# A nanobody against a Gemmataceae response regulator

The target is a response regulator from Gemmataceae bacteria, and the chain shown may be just one domain of the protein. The site is a largely nonpolar helical surface bordered by loops, and the binder is a nanobody (VHH) of 120 residues.

Target sequence: MARVLLIDDDPQIRTVCRLLLQCAGFTVTEASNGEEGLRVFGDQPAEVVLCDVFMPGQDGLELIRQLHRQFPEVRIIAMSGGAFAGSMDLLPVARRLGAAAILHKPFQVSEVLETIRRVLDTSTASR

Starting binder: QVKLQQSGGGLVQPGGSLRLSCAASESILGFLAVGWYRQAPGNQRELVATIVAEDFINYADSVKGRFTISRDNAKNTVYLQMNNLEPGDTAVYYCNLKLLLGRFTVLEYWGQGTQVTVSS

This is the structural model for those sequences.
């Protein structure tokens, strides 16, 4: 079953998403920031990375850029949201940096599963 | 406080069938996941089948095509239909419920366990 790396500085969001993904049959690794995310990815590479772009210091966009450059086959799902998302939309930038999909917070837990399945399906289609 | 009452299980020959039931004592609202885990002696508890976020179903690779998870919302009950049983399916089966209250609170409940034995 696929591995998902979950990168978000909110431990409550990480816990809910981890439990959701584990129950759906994914192996999950976690990080609370971009630097930890790169280290965890190096130790246990993932097929999908779920990354919040609004982490402190805007590490999420830099993380997406670094992961895409170093690991172009990884599927990156960029998350943004909360109270700040309405005044600054970083998701088009995340797509240009290599994100395969986006999720707007607040999202329903079912949207996480749907998005992950979609990005994994497109990576395995026809070939 | 939700209580999970399991029923079913027992001794069966290879190729046989069993149906497990798990009834919740209260209405289930906003569940994150509900399903079945199993534990053979000396092994860690492993996921067997789950319903996630109301409508996503996941099966362990070892049971795909043989086991079917289902639920009856009116009875607050989850079922595991186990067909074409193999000796490797011998284990104690546990139902598990994770409720999501609001955005961040997860409450977890386990049933008491039901022995399934597949003889050779």

Numbering runs sequentially along each chain and follows no antibody scheme. Every structure and every effect on binding described here is a computational prediction, not a measurement.

On the target, one helical stretch presents Q12, I13, V16, L19, L20, C23 and A24, and another presents V109, S110, L113 and R117. The starting binder meets this surface with all three CDR loops and with framework residue L47. Each mutant is built on the incumbent, the best design so far, and compared with it.

## F104S

Is predicted binding gained or reduced with F104S? Greatly reduced. In CDR3, the binder's F104 rests against the target's Q12 and I13. With serine there, the mutant cannot be placed reliably on the target. Serine is small and polar, so the likely cost is the broad nonpolar surface that the ring supplies. The starting design remains the incumbent.

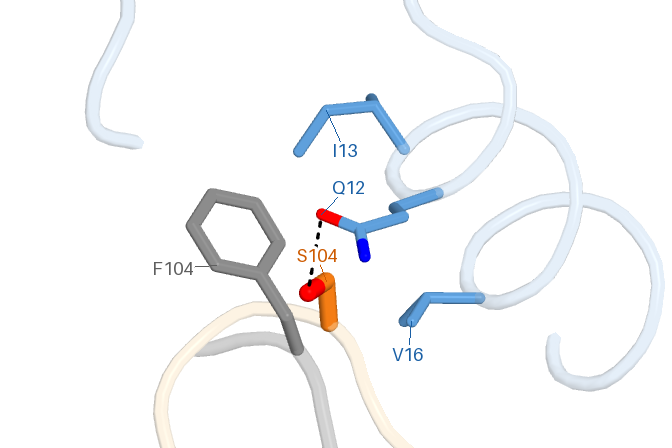
F104S near the target's Q12, I13 and V16, with the old side chain in gray, the new one in orange and target residues in blue. Here and below, any dashes link polar atoms that lie close in one sampled model; the text goes by what most predictions agree on, which may be fewer bonds.

## L32V

How would we rate L32V: does it help, hurt or stay neutral? It is predicted to be about neutral. The binder's L32, in CDR1, touches the target's L20 and V109, and valine reaches both. Elsewhere, binder V106 picks up target V16, while binder A33 lets go of target C23. A shorter hydrophobic side chain seems adequate here, but without a gain the incumbent keeps leucine.

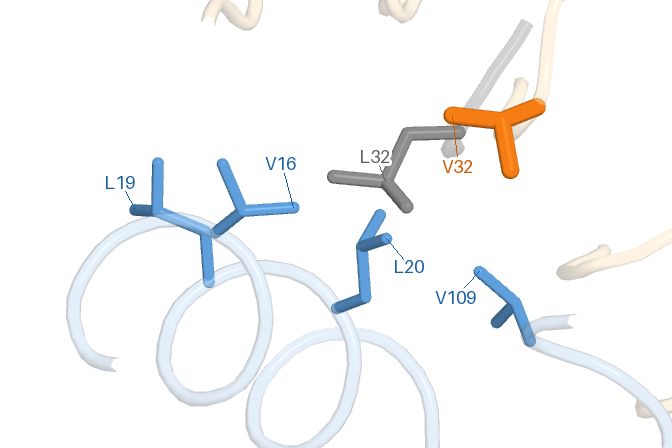
L32V with the target's V16, L19, L20 and V109.

## T50K + L100Y

Is the T50K + L100Y mutant expected to bind less well than the incumbent? Yes, far weaker binding is predicted. The binder's T50, in CDR2, hydrogen-bonds to the backbone of target C23, and its L100, in CDR3, lies against target V16. The mutant has no dependable binding arrangement. A long, charged lysine may be unable to reproduce threonine's short-range bond, and tyrosine may be too bulky for leucine's space. Either could be responsible, and both are dropped.

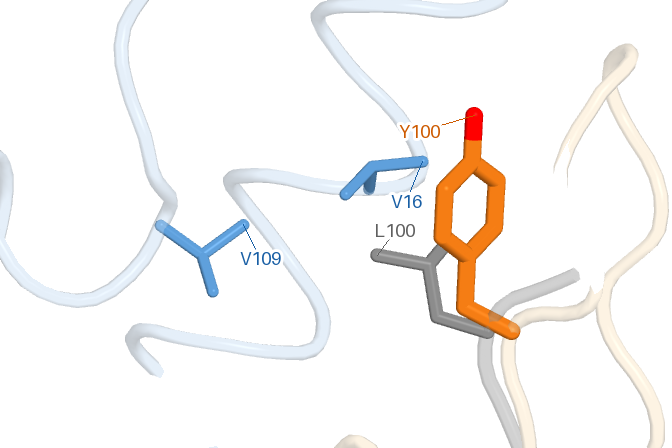
L100Y, laid onto the earlier design's pose, with the target's V16 and V109.

## I57F + L100I

Is I57F + L100I harmful or helpful? Harmful, according to the prediction. Binder position 57, in CDR2, makes no lasting contact with the target as either residue, and isoleucine at binder position 100 touches target V16 just as leucine does. The contacts therefore do not explain the loss, and neither substitution is kept.

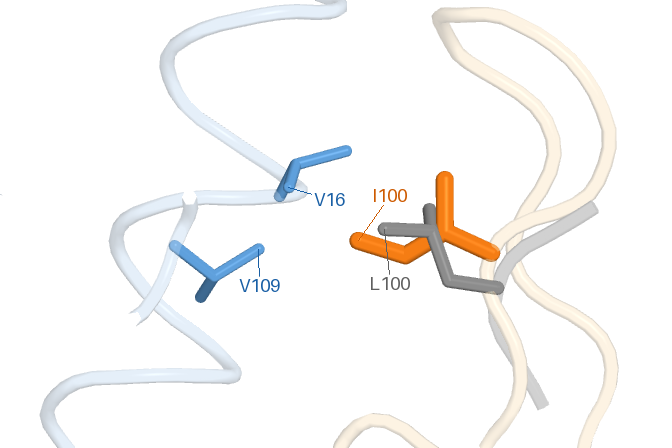
L100I with the target's V16 and V109.

## G30N + T105E

Following G30N + T105E, how does the binder compare with the incumbent? It is predicted to bind better. Neither binder position, 30 in CDR1 or 105 in CDR3, holds a steady contact with the target before or after. Replacing glycine can restrict a loop, and glutamate adds negative charge, but the contacts reveal no cause and the credit cannot be divided. The pair is carried forward as the new incumbent.

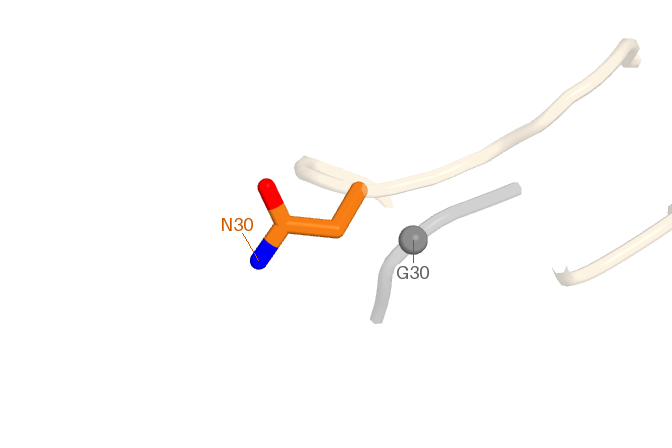
G30N, with no target residue close enough to be drawn.

## F104Y

Is binding expected to be gained or reduced with F104Y? Gained. The binder's phenylalanine touches target Q12 and I13, whereas tyrosine touches I13 and V16. Binder L100 shifts in turn from target V16 to V109. The added hydroxyl makes no identified hydrogen bond, so the benefit may come from seating the ring against a more hydrophobic pair of residues. Y104 joins the incumbent.

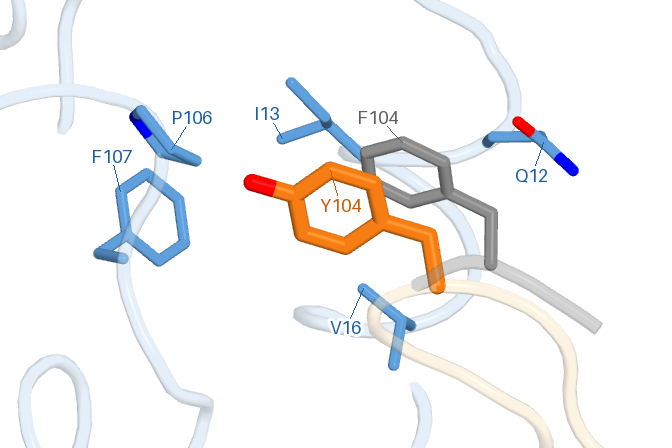
F104Y with the target's Q12, I13, V16, P106 and F107.

## L100I + Y104N

Should we rate L100I + Y104N as helping, hurting or neutral? It hurts badly in the prediction. The incumbent's CDR3 sets L100 against target V109 and Y104 against target I13 and V16, while the mutant finds no convincing placement. Asparagine, like serine earlier, offers little to nonpolar partners, which makes the missing ring a plausible cause. But L100I has also appeared in another weakened mutant, so it may contribute. The incumbent stands.

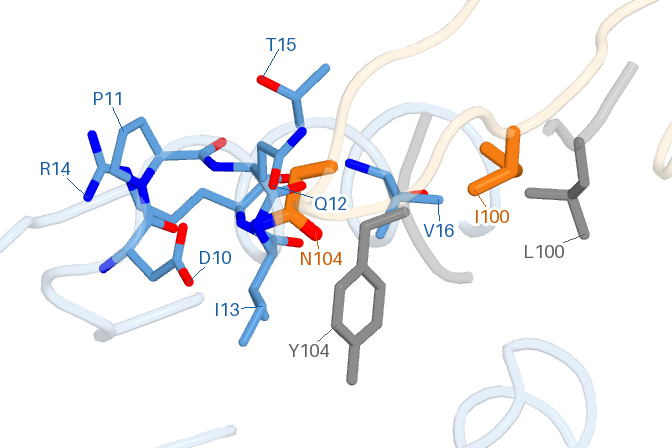
Y104N and L100I, laid onto the earlier design's pose, with target residues including Q12, I13 and V16.

## K98L

Is the K98L mutant expected to bind less well than the incumbent? Yes, weaker binding is predicted. The binder's K98, in CDR3, touches target C23, and leucine touches both C23 and L19. However, binder L32 loses its own contact with L19, and binder N58 loses its hydrogen bond to the C23 backbone. The new hydrophobic contact seems to come at the expense of its neighbors, so lysine stays.

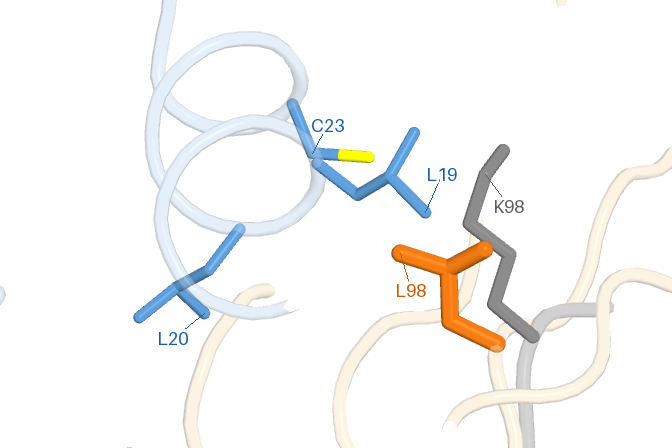
K98L with the target's L19, L20 and C23.

## V52L

Is V52L harmful or helpful? Very harmful, the prediction suggests. In CDR2, the binder's V52 nestles among target L20, C23 and A24. Leucine is only one carbon larger, yet the modelled complex becomes uncertain. Since both side chains are hydrophobic, shape is the likely problem: leucine branches farther from the backbone and may crowd a snug space. Valine is retained.

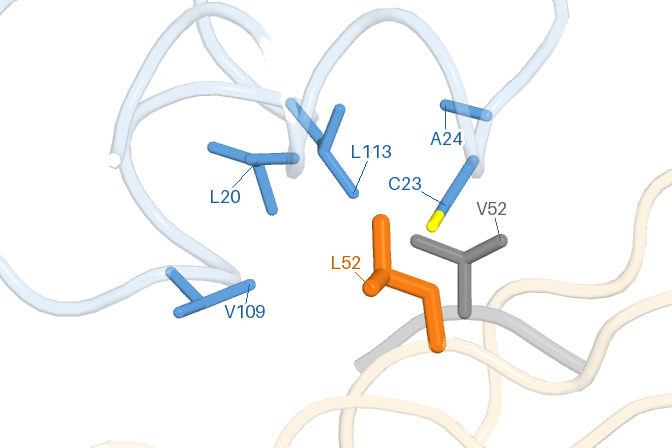
V52L with the target's L20, C23, A24, V109 and L113.

## L32R + Y104M

Following L32R + Y104M, how does the binder compare with the incumbent? It is expected to bind far worse. In the incumbent, L32 lies against target L19 and L20, and Y104 against target I13 and V16. No trustworthy arrangement emerges for the mutant. Arginine brings a charge toward two leucines, and methionine trades a rigid ring for a flexible chain. Either could disrupt the fit, and neither is carried forward.

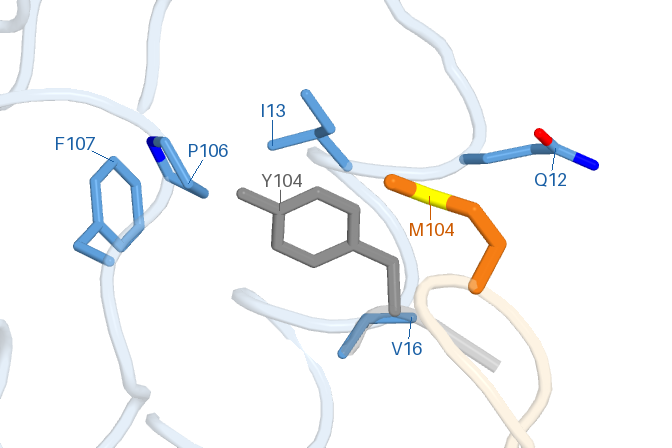
Y104M with the target's Q12, I13, V16, P106 and F107.

## N58T

Is computed binding gained or reduced with N58T? Sharply reduced. The binder's N58, in CDR2, touches target A24 and hydrogen-bonds to the backbone of target C23. Threonine still touches A24 but bonds to the A24 backbone instead, and binder L100 regains target V16. One hydrogen bond is evidently not as good as another. The bond to C23 may help position CDR2, a reading that also fits K98L, although these small changes hardly explain so large a loss. Asparagine stays.

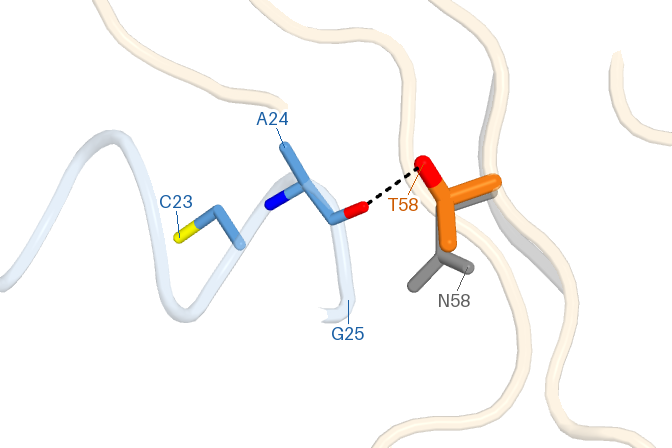
N58T with the target's C23, A24 and G25.

## V52A + Y104R

How does V52A + Y104R rate: helping, hurting or neutral? It is predicted to hurt. Alanine at binder position 52 keeps target C23 and A24 but no longer reaches L20. Arginine at binder position 104 forms a salt bridge with target D10 and touches Q12 and I13, giving up V16.

Other binder residues readjust: F56 trades target A24 for E114, L100 trades target V109 for V16, N58 gains target G25, and L32 loses target L19. The salt bridge apparently fails to repay the lost hydrophobic contacts, though the two substitutions cannot be judged separately. Both are discarded.

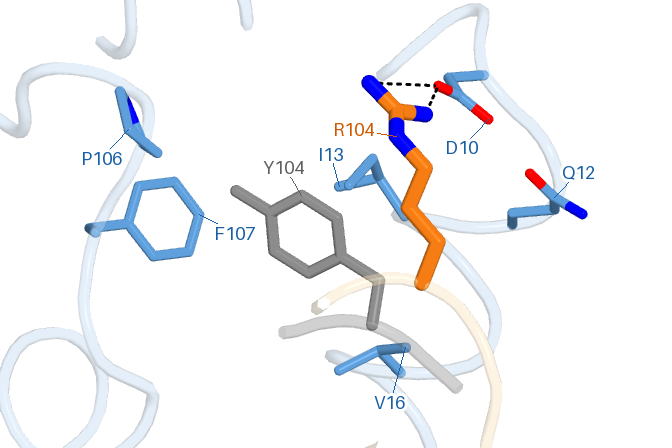
Y104R with target residues including D10, Q12, I13 and V16.

## L29T

Is the L29T mutant expected to bind less well than the incumbent? No, better binding is predicted. Binder position 29, in CDR1, has no persistent target contact as leucine or as threonine, so the contacts offer no explanation. A smaller, more polar residue might suit the loop's shape or its exposure to water. L29T is added to the incumbent.

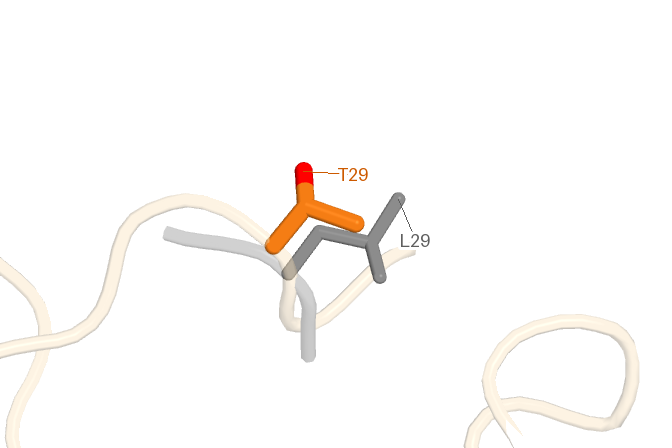
L29T, with no target residue near enough to be shown.

## G102P + R103G

Is G102P + R103G harmful or helpful? Neither, as far as the prediction shows. In CDR3, binder position 102 stays clear of steady contact either way. Binder R103 leans on target P106, whereas glycine only grazes target Q12, and binder L32 gains target V16. The P106 contact seems dispensable, at least alongside these other changes. The incumbent is unchanged.

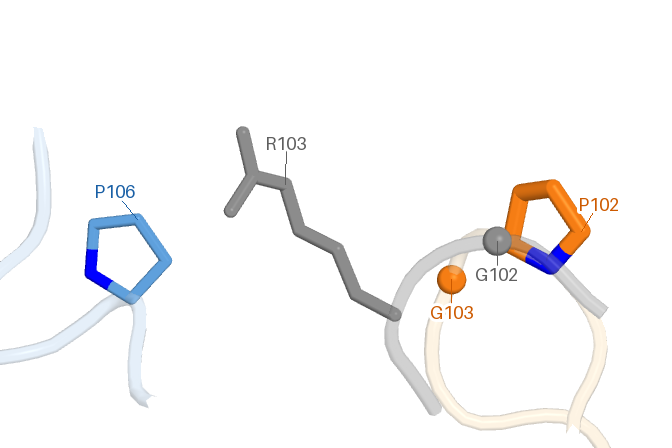
R103G and G102P with the target's P106.

## A53R + L100T

Following A53R + L100T, how does the binder compare with the incumbent? Its predicted binding is much worse. The binder's A53, in CDR2, sits against target S110, and its L100 against target V109. The mutant cannot be positioned with any assurance. Arginine may not fit where a methyl group does, and threonine offers less nonpolar surface than leucine. The blame cannot be assigned, and both are rejected.

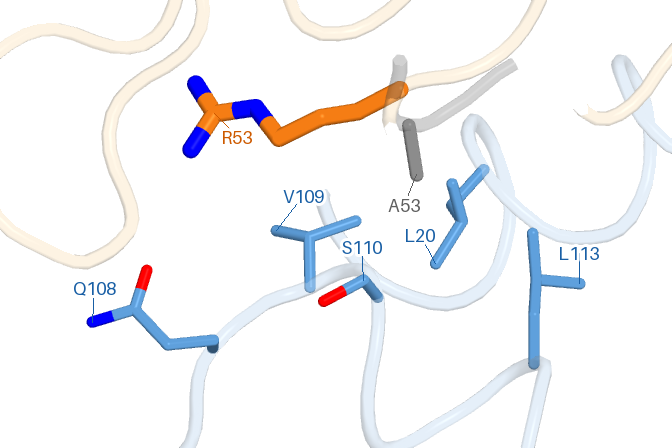
A53R with the target's L20, Q108, V109, S110 and L113.

## F56W

Is predicted binding gained or reduced with F56W? Neither; it is about unchanged. The binder's F56, in CDR2, covers target A24, L113 and R117. Tryptophan keeps all three, reaches target F26 and hydrogen-bonds to the A24 backbone, while binder V106 loses target V16. There seems to be room for a larger ring but no net reward, so phenylalanine stays.

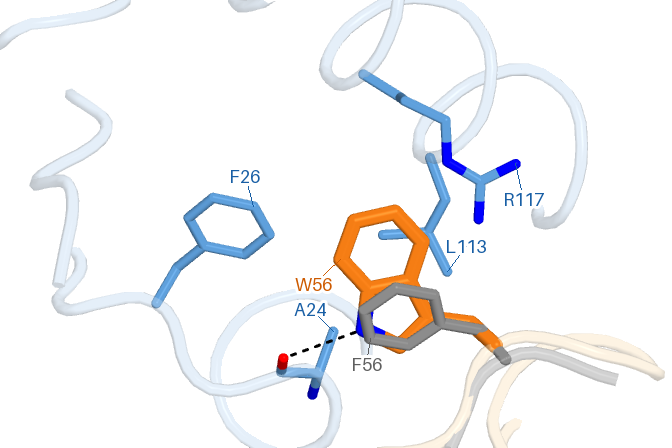
F56W with the target's A24, F26, L113 and R117.

## The overall best design

The best design carries L29T + G30N + F104Y + T105E. It is predicted to bind far better than the starting binder, with a confidently modelled interface in which binder Y104 touches target I13, V16 and F107.

Final binder: QVKLQQSGGGLVQPGGSLRLSCAASESITNFLAVGWYRQAPGNQRELVATIVAEDFINYADSVKGRFTISRDNAKNTVYLQMNNLEPGDTAVYYCNLKLLLGRYEVLEYWGQGTQVTVSS

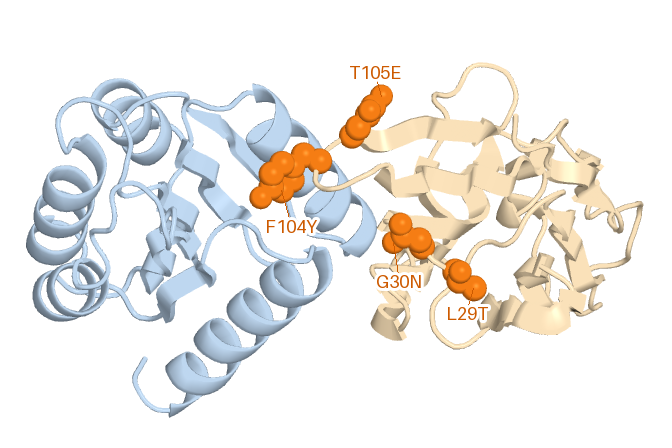
The whole final complex, with the target in pale blue, the binder in pale orange and the side chains that differ from the start as orange spheres.

## What this target wants

The predictions favor a close hydrophobic fit, held in place by hydrogen bonds to the target's backbone. Around target C23, they favor keeping binder T50 and N58 as bonding partners and K98 alongside them, with A33 and L47 also in contact. Binder position 52 suits a compact valine against target L20, C23, A24 and L113. Position 104 does best with an aromatic ring, preferably tyrosine, against target I13 and V16.

Binder position 32 accepts leucine or valine near target L20, and position 56 accepts phenylalanine or tryptophan over target L113 and R117. Binder A53 and L100 are safest left alone, though their replacements appear only in pairs. Away from the contacts, the predictions favor binder T29 and the pair N30 and E105, for reasons that remain unclear.

They disfavor a small polar residue at binder position 104, leucine at 52 or 98, and threonine at 58. Mutants that bring long, charged side chains into the contact surface also fare poorly, though each carries a second substitution. An added contact, hydrogen bond or salt bridge is no assurance of better predicted binding when existing contacts are lost along the way.